The target is the bacterial antitoxin HicB, modelled with this sequence: MKSSAKLNLTAVYEPAPEGGFTCAFEEFPEVFSEGETVEEAEANLLDALRLVLDYHRDEARKRKPAPGSVRHRIELAPA

The starting antibody Fv, numbered sequentially along each chain: VH: QVQLVQSGAEVKKPGASVKVSCKASGYTYRNYKIHWVRQAPGQGLEWMGYIKLYSGRTKYHQNFKDRVTMTRDTSISTAYMELSRLRSDDTAVYYCARNDPLLMKKLIIHYWGQGTTVTVSS VL: DIVMSQSPSSLSASVGDRVTITCKSSQSIYISLISKNGLAWYQQKPGKSPKLLIYWASNLESGVPDRFSGSGSGTDFTLTISSLQPEDFATYYCQQNYDLYTFGQGTKLEIK

Folding the sequences together gives this model.
Amino acid sequence: MKSSAKLNLTAVYEPAPEGGFTCAFEEFPEVFSEGETVEEAEANLLDALRLVLDYHRDEARKRKPAPGSVRHRIELAPA
Amino acid sequence: QVQLVQSGAEVKKPGASVKVSCKASGYTYRNYKIHWVRQAPGQGLEWMGYIKLYSGRTKYHQNFKDRVTMTRDTSISTAYMELSRLRSDDTAVYYCARNDPLLMKKLIIHYWGQGTTVTVSS
Amino acid sequence: DIVMSQSPSSLSASVGDRVTITCKSSQSIYISLISKNGLAWYQQKPGKSPKLLIYWASNLESGVPDRFSGSGSGTDFTLTISSLQPEDFATYYCQQNYDLYTFGQGTKLEIK
């Protein structure tokens, strides 16, 4: 069974001391980035999210699940 | 894993320029910075600036902004640091270094090149 | 420019000693957005590149012995080596990443 769900994350952008913006997801501040403009910072933040998720996916694929485990790919759509 | 390989040692006369290269390999992302840090003999580490490899944007420390130019060639994943109007007190080891590309460590300078010795003497 | 001041500038100690090195920033380097202090510690041996020891003031880098620890917040930070080993004789640098990057002047740790 395949499913699709929408997920919202809230990005916060703060002016950085050196200029530009520091940003993070307020729900998920372990994913953070920066950029010279809000648009650049947001693009970099989304890239950081993809990198973190790709890393975790790769690490998860190395683990052997218990016998009888069921694996479903769930697509999450931008809101 | 991540590796930074720098160009070889240079000997220059005062008034000349030097251009050091830093080839980066391994994991990459949009906000990928290459830092340049120098160390004069018997002295501490001195941050010179960075270049964002893919955008080409730079930030320079005030002490170097009039003499340093950082560039890159994304097709070969290589950053360059050029220091002009060399003086004898520019004699130092010049390191390139890279932010950690993963997880919650992306602002942390983690990977360092082997260093390039630049000697400026008459 | 955020100035990072290390103390002491040099230190002589014996194997097995507990060693403490301090680092003070000229202003707070706490990054409120991510709840982290923008401070790292590096070890450098003669003729070698610096090696990351501690990041975010207190997080131990992978492969670094647990005799190394970091503490502090805001402006005052400490690197501690709980039991000094022969391979720990080196120069140590703190470094802030709150406003661009600045290194401390270094602390040279020598064998007594």

All structures and binding outcomes here are computational estimates, and none has been measured.

The first candidate carries light Y98A in CDR-L3, where the tyrosine rests against target P17. It underperforms the starting design in silico, and no reliable bound arrangement emerges. Aromatic rings stack well on proline, so cutting back to a methyl group probably removes useful packing. The start remains the working design, the one each new candidate is built on and compared with.

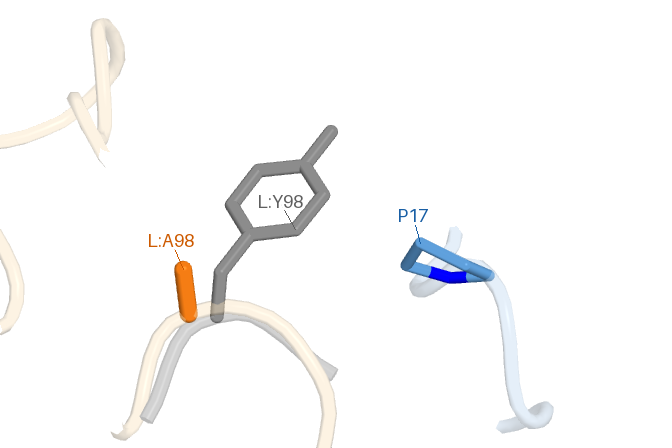
Light Y98A beside target P17, with the old side chain in gray, the new one in orange and target residues in blue. These views use one predicted model apiece and draw its polar contacts as dashes; the text goes by what most predictions agree on, which may be fewer bonds.

Heavy L103M changes a CDR-H3 leucine that leans on Y55 in a target helix. Predicted binding is about the same, so leucine stays. The methionine lies against target E30, V31 and V52 instead, while heavy R30 loses target A43 and heavy R57 loses its salt bridge to target E40. The gains and losses may simply cancel.

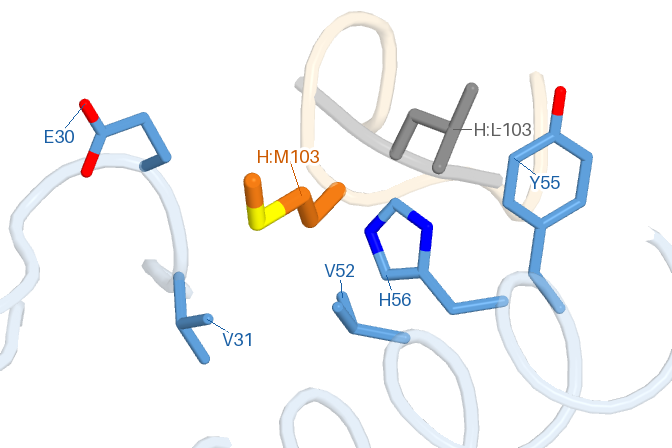
Heavy L103M with target E30, V31, V52, Y55 and H56.

Next comes heavy K59N/K106W. In CDR-H2, K59 forms a salt bridge with target E36 and a hydrogen bond to the backbone of target E18, while K106 in CDR-H3 sits against target F32 and S33. This candidate is expected to be a weaker binder and is dropped. Its placement on the target is uncertain. Asparagine lacks lysine's charge and reach, and tryptophan may be too bulky, but either substitution could be responsible.

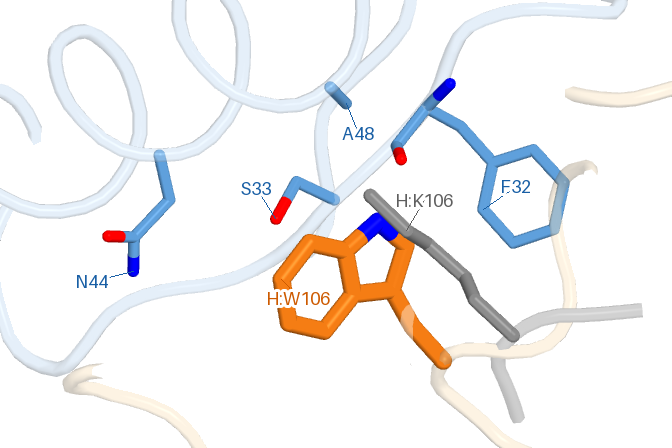
Heavy K106W with target F32, S33, N44 and A48.

Heavy R57G/light L100G removes two side chains. The CDR-H2 arginine touches target E36 and pairs with the charge of E40, and the CDR-L3 leucine contacts target E18. The pair underperforms in silico and is set aside, with no dependable model of the complex. Glycine gives up side-chain contacts and can loosen a loop, which could matter at either site.

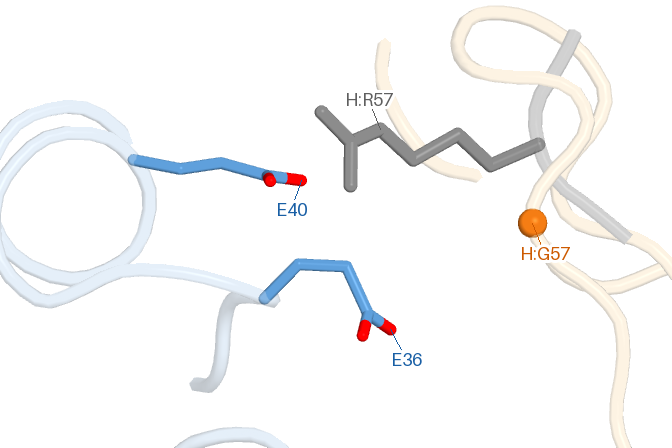
Heavy R57G with target E36 and E40.

Heavy L102I/L107F alters two CDR-H3 leucines: L102 only grazes target Y55, and L107 rests on target F32. The candidate outperforms the start in silico and becomes the working design. Heavy I102 has no consistent contact in this model, whereas F107 spreads across target strand residues T22, F32, S33 and E34. Heavy R30 loses its contact with target A43. A broad ring plausibly covers the strands better than leucine, though this pair alone cannot assign the credit.

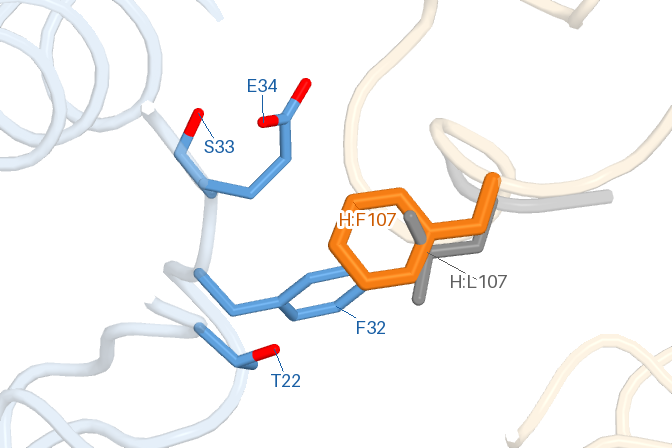
Heavy L107F with target T22, F32, S33 and E34.

Heavy K52N/light L33H involves both chains. The CDR-H2 lysine forms salt bridges with target E34, E36 and E40, and the CDR-L1 leucine nestles among target V12, E14, T22, C23 and A24. The result is expected to be a much weaker binder and is not kept. No trustworthy bound structure is available to explain it. Losing a positive charge among glutamates could be costly, as could putting a polar ring where leucine fitted.

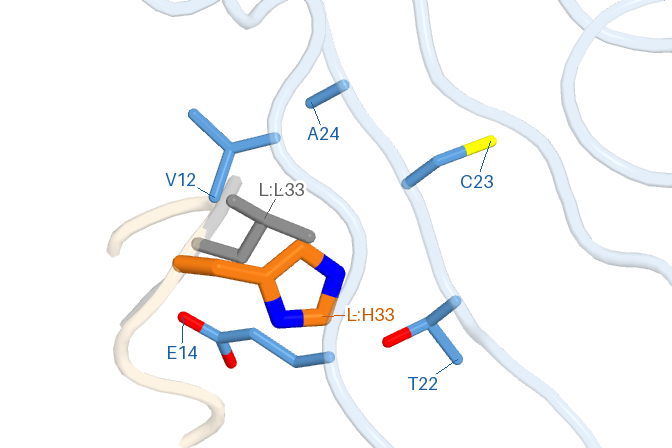
Light L33H with target V12, E14, T22, C23 and A24.

In CDR-H1, heavy Y27L replaces a tyrosine with no lasting hold on the target. It performs on a par with the working design in silico, and tyrosine is retained. Leucine finds no regular partner either, suggesting that this side chain contributes little to the interface.

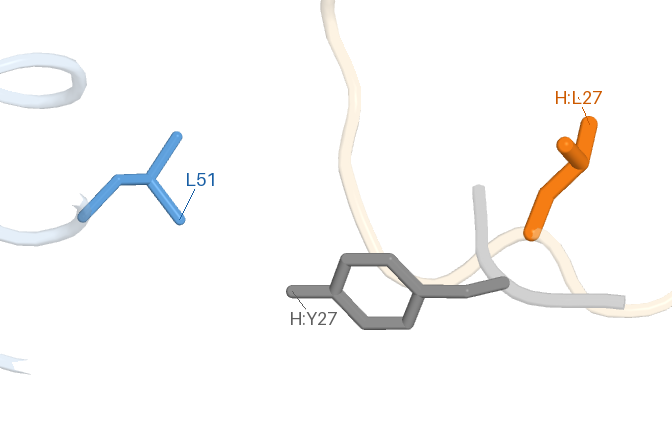
Heavy Y27L with target L51.

Light I31Y, in CDR-L1, also replaces a residue without a consistent target contact. This candidate is expected to be a stronger binder, and the substitution joins the working design. The tyrosine reaches target T22, probably because it extends farther than isoleucine. Other contacts shift as well: heavy M104 gains packing against target F32 and light I34 against target P29, while light L33 lets go of target A24.

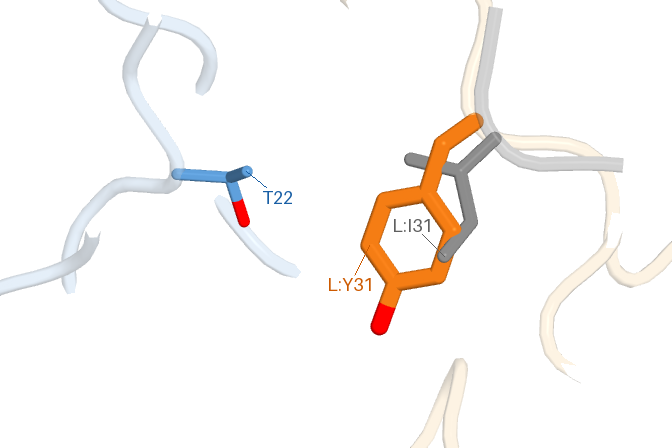
Light I31Y with target T22.

At the same position, light Y31V exchanges the ring lying on target T22 for a small branched side chain. It underperforms in silico, so tyrosine stays. Valine makes no sustained target contact, although light L33 recovers target A24. Neither isoleucine nor valine engages T22, which supports the idea that this position benefits from reach.

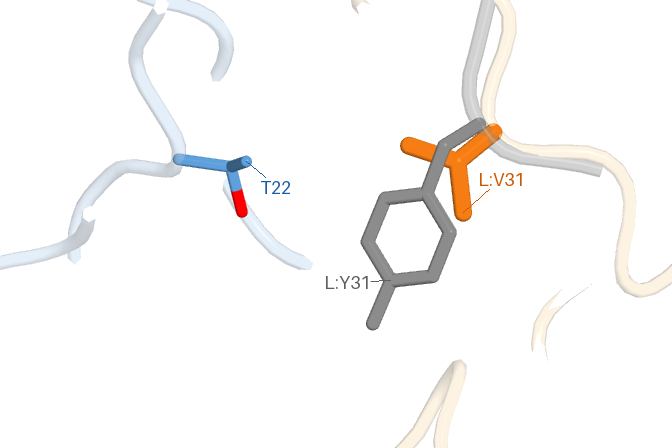
Light Y31V with target T22.

Heavy R57K keeps the positive charge where arginine touches target E36 and forms a salt bridge with E40. Predicted binding is essentially unchanged, and the working design keeps arginine. Lysine preserves the bridge but not the E36 packing, and light L33 again picks up target A24. Arginine's particular shape seems unimportant here.

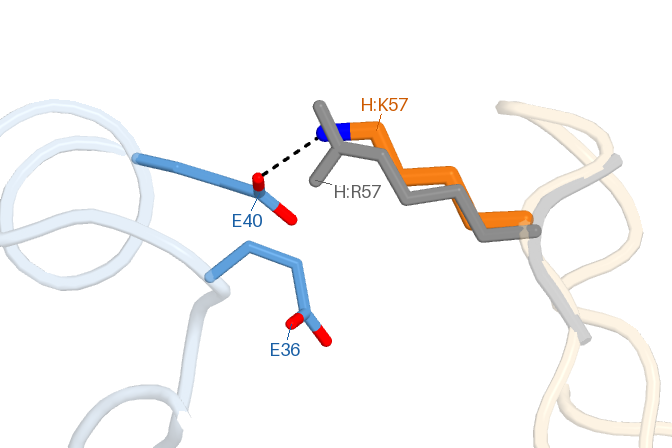
Heavy R57K with target E36 and E40.

Heavy F107L puts leucine back in place of the ring covering target T22, F32, S33 and E34, leaving heavy I102 as it is. The candidate is expected to be a weaker binder, so phenylalanine remains. Leucine contacts only target F32, and although heavy N31 gains a hydrogen bond to target E34 and packing against N44, these apparently do not compensate. This comparison isolates a benefit from the phenylalanine, most likely its wider coverage of the strands.

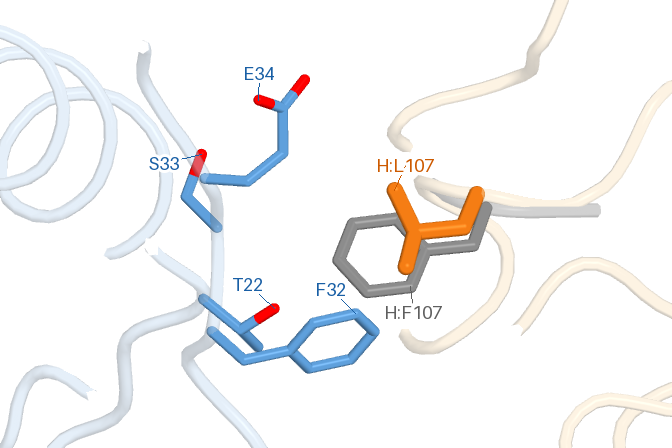
Heavy F107L with target T22, F32, S33 and E34.

Heavy K106E reverses the charge of the CDR-H3 residue lying along target F32 and S33. It outperforms the working design in silico and is carried forward. Glutamate keeps that packing and adds a hydrogen bond to target S33. In CDR-H1, the backbone of heavy T28 now bonds to target R50, and heavy Y29 hydrogen-bonds to target S33 and touches D47. Light I34 loses target P29.

An extra acid might seem a poor match for such an acidic target, but the lysine had no salt bridge to give up. The gain may come from the local hydrogen bond together with a better seating of CDR-H1.

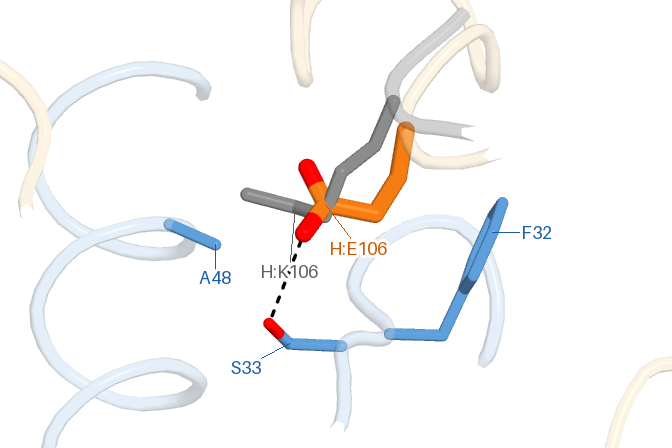
Heavy K106E with target F32, S33 and A48.

Heavy R57N puts a short, neutral amide where arginine now lies against target E36 and E40 and pairs with the charge of E40. The two designs are about level in silico, so arginine stays. Asparagine only brushes those glutamates, while heavy P101 gains a contact with target A48. With lysine and asparagine both tolerated, this salt bridge appears dispensable. The earlier double glycine result may therefore reflect loop flexibility or the loss of light L100.

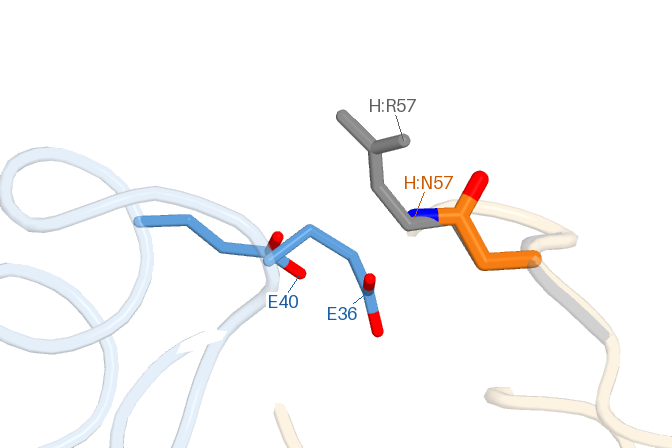
Heavy R57N with target E36 and E40.

Heavy K52H/F107Y changes the lysine now bridging target E34 and E40, and adds a hydroxyl to the ring on target T22, F32, S33 and E34. It underperforms by a wide margin in silico and is discarded. The tyrosine keeps most of the packing and hydrogen-bonds to target T22 and the S33 backbone, but the histidine scarcely reaches target E34. Heavy E106 also ends up near that same glutamate. Lost salt bridges and repulsion between the acids are a plausible explanation, though a cost from the tyrosine cannot be excluded.

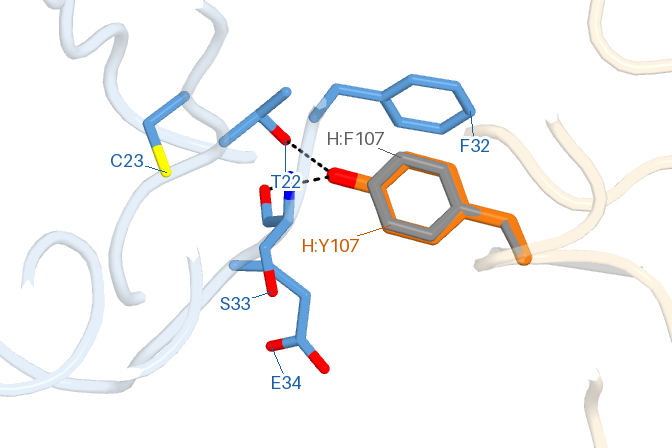
Heavy F107Y with target T22, C23, F32, S33 and E34.

Heavy K52Y/M104L replaces the same bridging lysine, along with a CDR-H3 methionine that rests on target E30 and F32. This candidate is expected to be a weaker binder, leaving the working design unchanged. Leucine keeps the methionine's partners, while tyrosine offers a hydrogen bond to target E34 in place of the salt bridges. Heavy T28 and Y29 lose the contacts that arrived with K106E, although heavy R30 and R57 gain salt bridges to target D47 and E36, respectively. The missing lysine is again the likelier cause, but it has not been replaced on its own.

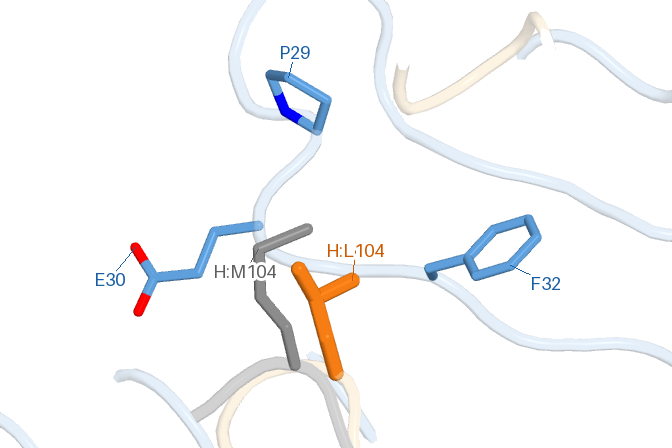
Heavy M104L with target P29, E30 and F32.

The best design overall combines heavy L102I/K106E/L107F with light I31Y, and it is expected to be a much stronger binder than the start.

Its sequence: VH: QVQLVQSGAEVKKPGASVKVSCKASGYTYRNYKIHWVRQAPGQGLEWMGYIKLYSGRTKYHQNFKDRVTMTRDTSISTAYMELSRLRSDDTAVYYCARNDPILMKEFIIHYWGQGTTVTVSS VL: DIVMSQSPSSLSASVGDRVTITCKSSQSIYYSLISKNGLAWYQQKPGKSPKLLIYWASNLESGVPDRFSGSGSGTDFTLTISSLQPEDFATYYCQQNYDLYTFGQGTKLEIK

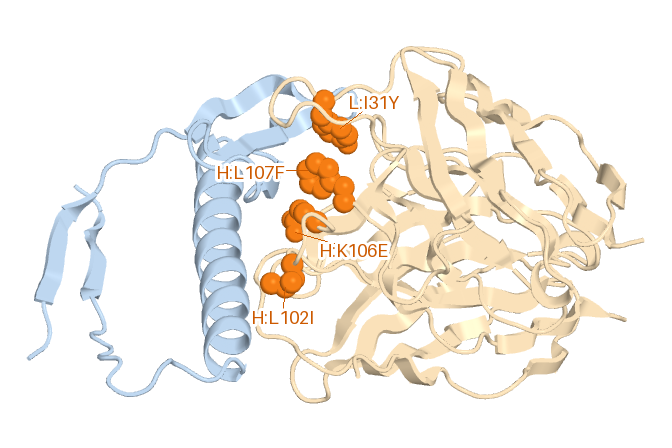
The whole final complex, with the target in pale blue, the binder in pale orange and side chains that differ from the start as orange spheres.

Against HicB, the predictions favor broad side chains over the target strands around T22 and F32. The clearest cases are phenylalanine at heavy 107 and tyrosine at light 31, along with the light Y98 ring on target loop residue P17. Smaller aliphatic replacements underperform at each. Light L33 also packs against the strands, while heavy Y29, I102 and L103 cover the helical patch of target L51, V52 and Y55 in the final model, though their individual value is less certain.

The predictions also favor charge matched to its immediate surroundings. Heavy K33 and K52 pair with target E34, and every candidate lacking K52 underperforms, always with a second substitution present. Heavy K59, beside target E36, looks worth keeping on thinner evidence. By contrast, heavy 57 tolerates a neutral amide, and heavy 106 does better as a glutamate that hydrogen-bonds to target S33. The changes to avoid, by these predictions, are trimming the aromatic contacts, stripping interface loops to glycine and removing the positive charge that sits between target E34 and E40.